Side-chain swaps in a nanobody directed at a cyanobacterial DUF6883 domain

The nanobody covered a surface formed mainly by two loops of its target, a DUF6883 domain-containing protein from Cyanophyceae, one near each end of the chain. All structures and outcomes were computed rather than measured, with changes in binding reflecting how a structure prediction model rated each variant's interface.

Target sequence: MKLPYGDQADVKQITDKLQTYSLSLTHPNGKHKARLFRAKLGITINNQDFLITKLREVAAHYKNFELTNSDQYGERYVAVFPMTTTVGTAQILSAWIIRPGETYPRLTSVYPIRN

Starting nanobody: EVQLLESGGGLVQAGDSLRLSCAASGRTFSSLAMGWFRQAPGKEREFVAAIMSVGDSTYYADSVKGRFTISRDNAKNTVYLQMNSLKPEDTAIYYCAALVPKGGKRVDEEEDYDYWGQGTQVTVSS

Predicted complex (target, then binder):
């Protein structure tokens, strides 16, 4: 399925999530994801626009999202997509939430997974 | 760009039912989230119900849950509010509103709605 309201994914919210967590080499829990992005794809905070652009495209157009959970905090969706850079290719898991009554998705997690 | 016209209001007795209709014209109706708001005399306008543009998700104010049902018919460009077990406290002008989905917007937030109808009076007597 497509991500509901995927074309309304907020670029500021995505950027903040990447900078403070998924691409932060100093965050206690996010640093492992940041190291994987650097090692597998050469993606860091310094070139994050490539990942932001890809995430917005996936949110708007990707057809293989799965609704994984629905509770009082919202509906959660996951998509796995391939990404290729000059460094390599990896499968990327992206997790999203649509909070009750909101008309846009929020990125909750993103990281490269094993082949 | 979008014009909204409510109908179905009137005078009823407590315990009765009414169905409000809101016909939309202009932009593609199926892409709009739709809501109902109401304003009682001397009070601020308050959220009643909303239906999302994607999926079947509906949201209700606590005061109407279990009594009111919002629905939409995209083929007729119409949103409905079925009001059951009406109470004198439900007396208000009821407004239909449309929201163009956008990052940051919520369907229960009056300020996030882009288009408004003129309202229809509902009066519930005891």
């Amino acid at each position: 399925m497509k991500l509901p309201y995927g074309d309304q994914a907020d670029v500021k919210q995505i950027t903040d999530k990447l900078q403070t967590y998924s691409l932060s080499l100093t965050h206690p829990n996010g640093k492992h994801k940041a190291r994987l992005f650097r090692a597998k794809l050469g993606i860091t905070i310094n070139n994050q626009d490539f990942l932001i652009t890809k995430l917005r495209e996936v949110a708007a157009h990707y057809k293989n999202f799965e609704l994984t959970n629905s509770d009082q905090y919202g509906e959660r969706y996951v998509a796995v997509f391939p990404m290729t850079t000059t460094v390599g290719t990896a499968q990327i898991l992206s997790a999203w939430i649509i909070r009750p009554g909101e008309t846009y998705p929020r990125l909750t997690s993103v990281y490269p997974i094993r082949n | 760009e979008v014009q909204l016209l409510e109908s179905g209001g009137g005078l009823v007795q407590a315990g009765d039912s009414l169905r409000l209709s809101c016909a939309a014209s202009g932009r593609t109706f199926s892409s709009l989230a739709m809501g109902w708001f109401r304003q009682a005399p001397g009070k601020e306008r308050e959220f009643v119900a909303a239906i999302m543009s994607v999926g079947d998700s509906t949201y209700y104010a606590d005061s109407v849950k279990g009594r009111f049902t919002i629905s939409r018919d995209n083929a007729k460009n119409t949103v409905y509010l079925q009001m059951n077990s009406l109470k004198p406290e439900d007396t208000a002008i009821y407004y239909c509103a449309a929201l163009v989905p956008k990052g940051g917007k919520r369907v229960d937030e009056e300020e996030d709605y882009d288009y408004w109808g003129q309202g229809t009076q509902v009066t519930v007597s005891s």

Residues were numbered sequentially along each chain, not by an antibody scheme. Initially, the binder's CDR2 lay against target Pro4 and Tyr5, while CDR3 ran along the target loop from Pro100 to Tyr104. Each round modified the best design so far, called the reference, and was compared with it.

Round 1 combined P101M, K105L and R106G in CDR3, and the variant was expected to be a much weaker binder. In the reference, binder Pro101 rested against target Tyr5 and Thr103, binder Lys105 paired its backbone with target Thr103, and binder Arg106 formed a salt bridge with target Glu102. The model could not place the variant reliably. Removing a proline while adding a glycine may have loosened the loop. The starting design remained the reference.

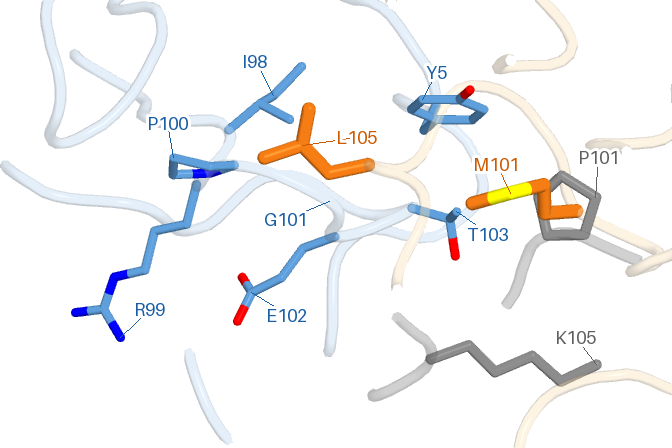
K105L and P101M, laid onto the earlier pose near target Tyr5 and Ile98 to Thr103, with old side chains gray, new ones orange and target residues blue. These views use one predicted model apiece and draw its polar contacts as dashes; the description keeps to bonds found in a majority of the models.

In round 2, V54N in CDR2 and G104R in CDR3 were together predicted to be harmless but no help. Binder Val54 had packed against target Pro4 and Tyr5, whereas the polar asparagine only grazed them. The new arginine reached target Tyr104, which glycine had hardly met, and formed a salt bridge with target Asp10, but also approached the like-charged target Arg106. Binder Lys102 lost its hydrogen bond to target Thr103. Gains and losses may have cancelled, and neither swap was kept.

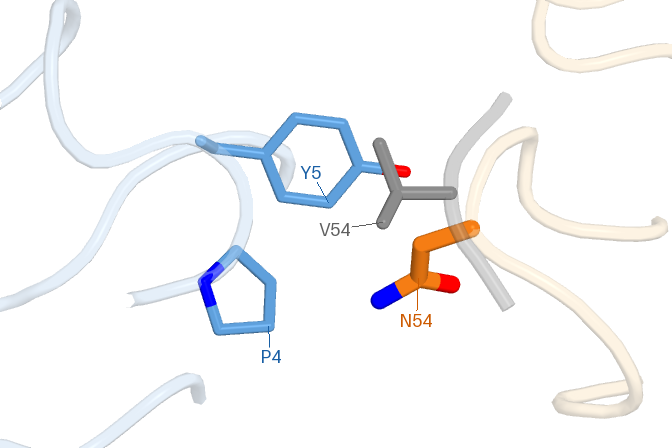
V54N beside target Pro4 and Tyr5.

Round 3 introduced G104Q and R106H, making the nanobody more likely to bind, by the model. The glutamine lay against target Asp10 and Tyr104, plausibly filling the space glycine left without adding charge. The histidine gave up the salt bridge to target Glu102, but kept a hydrogen bond to the backbone of target Pro100 and settled against target Gly101. Binder Met52 also reached that glycine, while binder Lys102 again lost its bond. The salt bridge thus appeared dispensable, and both swaps entered the reference.

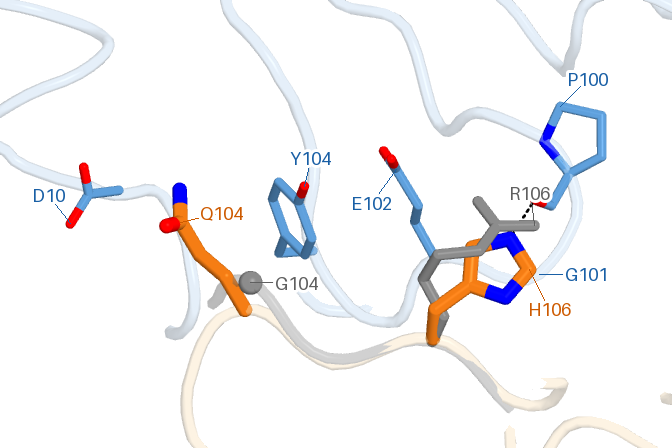
R106H and G104Q with target Asp10, Pro100 to Glu102 and Tyr104.

Q104H and V107L, in round 4, were predicted to be very harmful. Binder Gln104 had contacted target Asp10 and Tyr104, and binder Val107 had sat against target Gly101, joined to it by a backbone hydrogen bond. No dependable binding mode emerged. A rigid ring or the longer leucine may have fitted poorly so close to the target, and both were discarded.

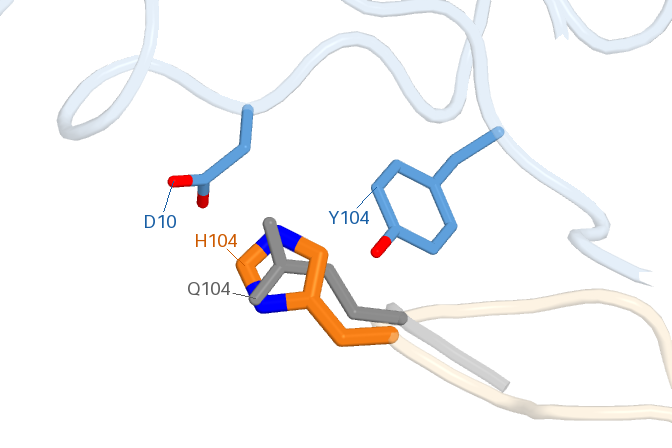
Q104H, laid onto the earlier pose near target Asp10 and Tyr104.

Round 5 altered CDR2 with M52N and Y59M, leaving a design far less likely to bind, by the model. Binder Met52 had bridged target Tyr5 and Gly101, and binder Tyr59 had covered target Pro100 and Gly101. The variant's position on the target was uncertain. A short polar amide and a flexible methionine probably offered poorer cover for these ring and backbone surfaces. The reference stood.

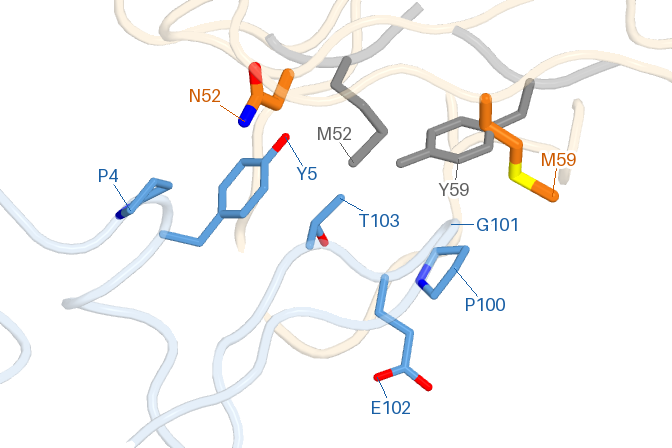
M52N and Y59M with target Pro4, Tyr5 and Pro100 to Thr103.

With V54P, P101K and K105F, round 6 gave what was expected to be a far weaker binder. Binder Val54 had made a backbone hydrogen bond to target Tyr5, binder Pro101 had touched that same tyrosine, and binder Lys105 had bonded to the backbone of target Thr103. The model found no convincing arrangement. Proline lacks an amide hydrogen and restricts the backbone, so moving it into CDR2 and out of CDR3 could have reshaped both loops. Nothing was carried forward.

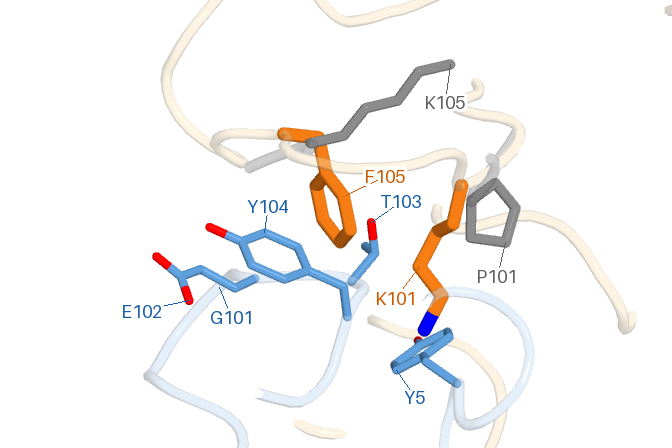
K105F and P101K, laid onto the earlier pose near target Tyr5 and Gly101 to Tyr104.

Round 7 paired P101T with K105Y, a combination predicted to be strongly harmful. The replaced residues had met target Thr103 through the proline's ring and the lysine's backbone, and the variant could not be docked with confidence. Either loss of the proline's rigidity or the tyrosine's bulk could have been responsible. The pair was dropped.

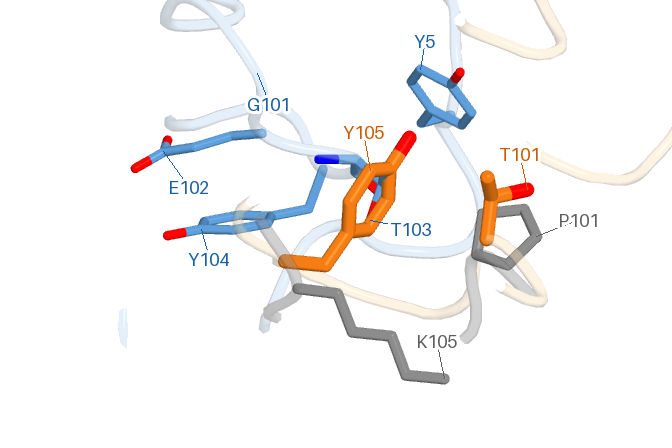
K105Y and P101T, laid onto the earlier pose near target Tyr5 and Gly101 to Tyr104.

After P101S and G103M in round 8, the nanobody was much less likely to bind, by the model. Binder Gly103 had hydrogen-bonded through its backbone to target Gln8, and glycine can adopt turns that other residues resist. The new contacts were unresolved, and the reference was unchanged. All four variants lacking binder Pro101 had now fared badly, suggesting a role in shaping CDR3, although it was never swapped alone.

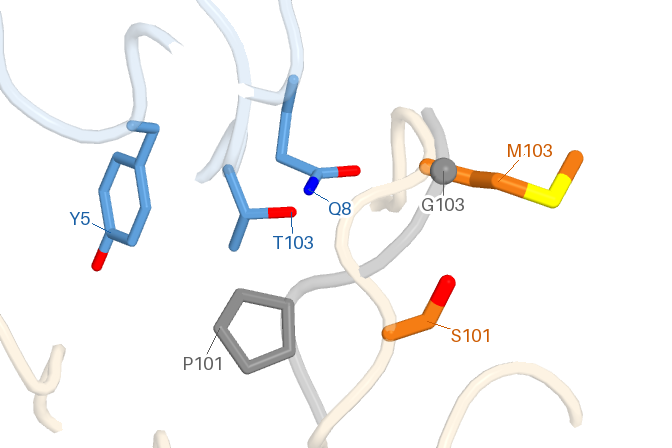
G103M and P101S, laid onto the earlier pose near target Tyr5, Gln8 and Thr103.

Round 9 tested S53V in CDR2 and L99H in CDR3, and a much weaker binder was expected. Binder Ser53 had hydrogen-bonded to target Tyr5 through both backbone and side chain, while binder Leu99 only brushed target Thr103. No reliable complex was obtained. Valine has no hydroxyl, making the lost serine bond a plausible cause, though the histidine could have disturbed the base of CDR3. Neither swap was retained.

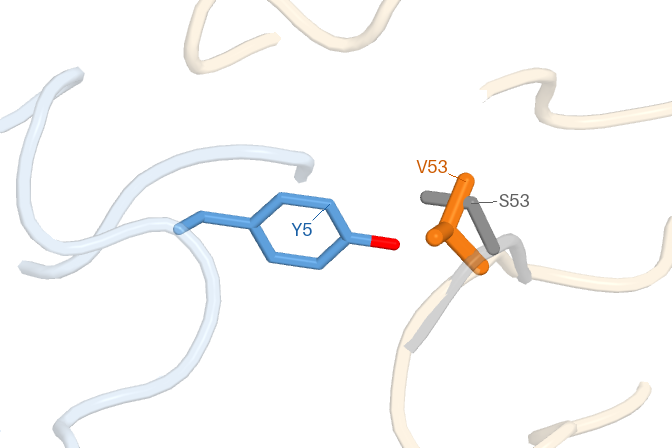
S53V, laid onto the earlier pose near target Tyr5.

Round 10 brought A33I in CDR1 together with M52F and G55R in CDR2, and the result was expected to be a much stronger binder. Binder Ala33 and Gly55 had made no consistent target contact. The isoleucine now packed against target Tyr5 and Thr103, while the arginine reached the target's strands, forming a salt bridge with Glu75 and a hydrogen bond to Tyr77. The phenylalanine kept the methionine's contacts and added target Glu102 and Thr103, although binder Pro101 lost touch with that threonine. Fuller nonpolar packing and the new charge pair could both have contributed. All three swaps joined the reference.

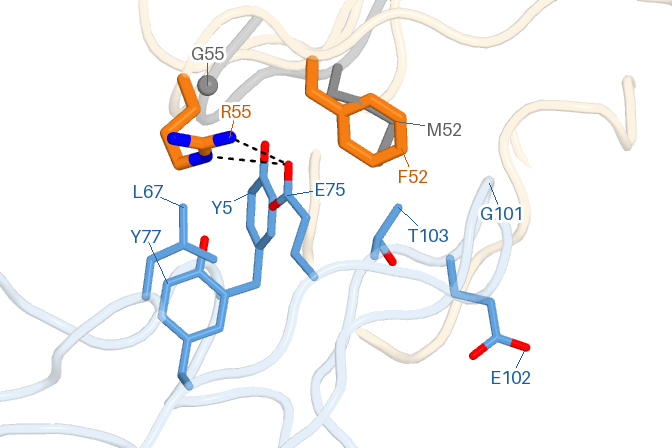
M52F and G55R with target Tyr5, Leu67, Glu75, Tyr77 and Gly101 to Thr103.

For round 11, Y59F, G103N and V107E were predicted to be highly harmful. Binder Tyr59 and Val107 had both lain against target Gly101, and the backbone of binder Gly103 had bonded to target Gln8 and Thr103. The variant had no well-defined placement. Putting a charge on a closely packed surface may have been costly, as may losing the glycine or the tyrosine hydroxyl. The swaps were set aside.

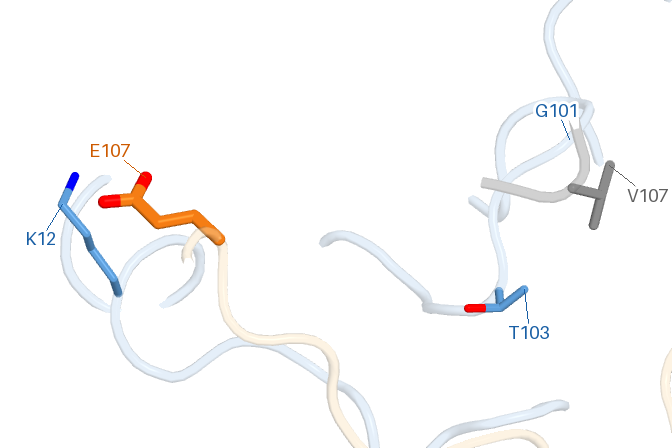
V107E, laid onto the earlier pose near target Lys12, Gly101 and Thr103.

G103L and K105R, in round 12, made binding far less likely, by the model. The arginine preserved the lysine's backbone bonds to target Thr103. The leucine kept the glycine's bond to target Gln8 but lost the one to target Thr103. So small a change in contacts did not explain the drop, though backbone strain would fit all three replacements of binder Gly103. The reference was retained.

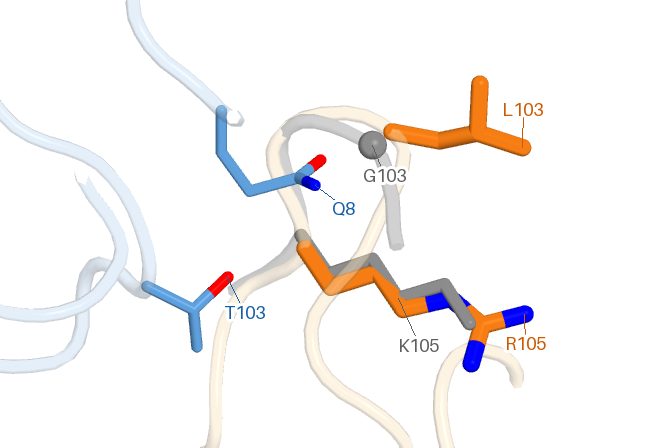
K105R and G103L with target Gln8 and Thr103.

Round 13 applied I33L and Y59G, yielding a design expected to bind much more weakly. Binder Ile33 had pressed against target Tyr5 and Thr103, and binder Tyr59 against target Pro100 and Gly101. The modelled complex was too uncertain to assign contacts. Removing the whole tyrosine side chain seemed the more drastic change, but leucine's different branching may also have mattered. Neither was adopted.

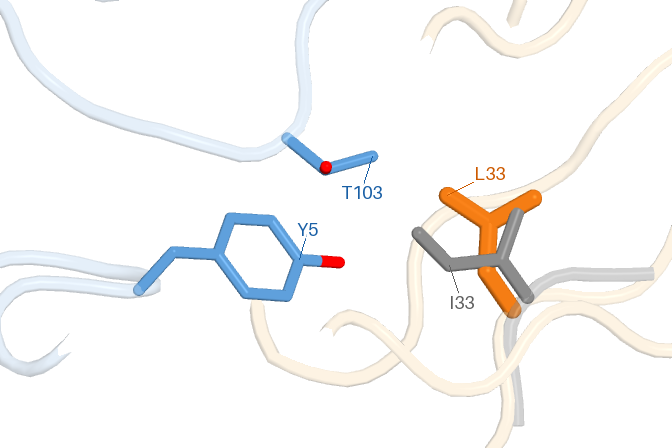
I33L beside target Tyr5 and Thr103.

Round 14 made the swaps F52P and Q104P, with a severely harmful predicted effect. Binder Phe52 had spanned both target loops, while binder Gln104 had contacted target Asp10 and Tyr104 and hydrogen-bonded to the backbone of target Gln8. The model settled on no clear binding mode. The prolines probably lacked the reach for these contacts and may have distorted the backbone. Both were rejected.

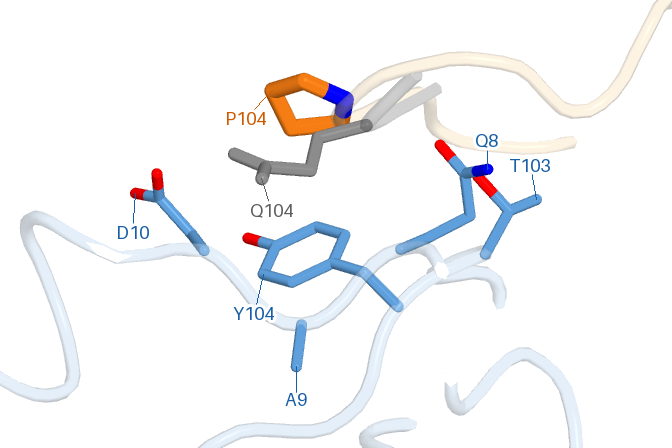
Q104P with target Gln8 to Asp10, Thr103 and Tyr104.

In round 15, S57I in CDR2 and D108S in CDR3 were predicted to be helpful. The isoleucine traded the serine's hydrogen bond to target Glu75 for packing against it. Binder position 108 made no lasting target contact before or after, but binder His106 regained contacts with target Pro100 and Gly101 that had lapsed. Broader cover of the glutamate or a subtle CDR3 adjustment might account for the gain. Both swaps were kept.

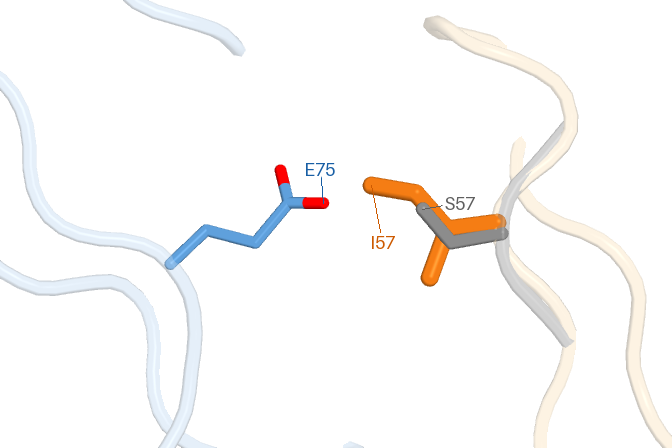
S57I beside target Glu75.

That design was the best overall, carrying A33I, M52F, G55R, S57I, G104Q, R106H and D108S. It had a confidently modelled interface and was expected to be a much stronger binder than the starting nanobody.

Final nanobody: EVQLLESGGGLVQAGDSLRLSCAASGRTFSSLIMGWFRQAPGKEREFVAAIFSVRDITYYADSVKGRFTISRDNAKNTVYLQMNSLKPEDTAIYYCAALVPKGQKHVSEEEDYDYWGQGTQVTVSS

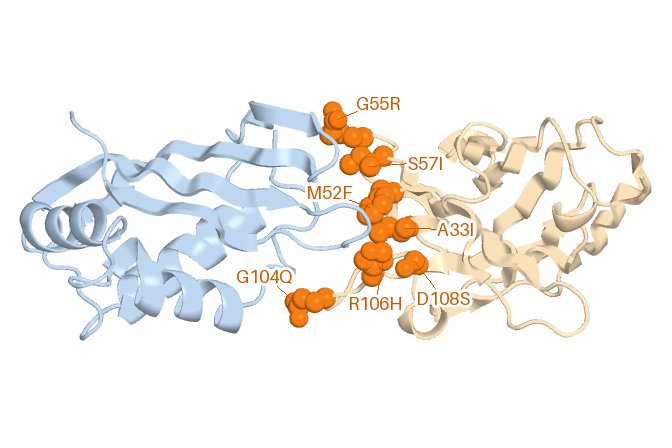
The final complex, with the target pale blue, the binder pale orange and side chains that differ from the start as orange spheres.

The predictions favored nonpolar packing around target Tyr5 and Thr103, supplied by binder Ile33 and an aromatic Phe52, with Val54, Pro101 and the hydroxyl of Ser53 also engaging the tyrosine. Along target Pro100 to Thr103, they favored binder Tyr59, His106 and Val107, together with the backbone bonds of Lys105 and Val107. A neutral, flexible binder Gln104 suited target Asp10 and Tyr104, while target Glu75 accommodated a positive charge at binder position 55 and a nonpolar neighbor at 57. The model disfavored variants that replaced binder Tyr59, Pro101, Gly103, Lys105 or Val107, removed the Ser53 hydroxyl, or introduced prolines at contact positions. Because every round combined swaps, these preferences were inferred from groups of changes rather than isolated residues.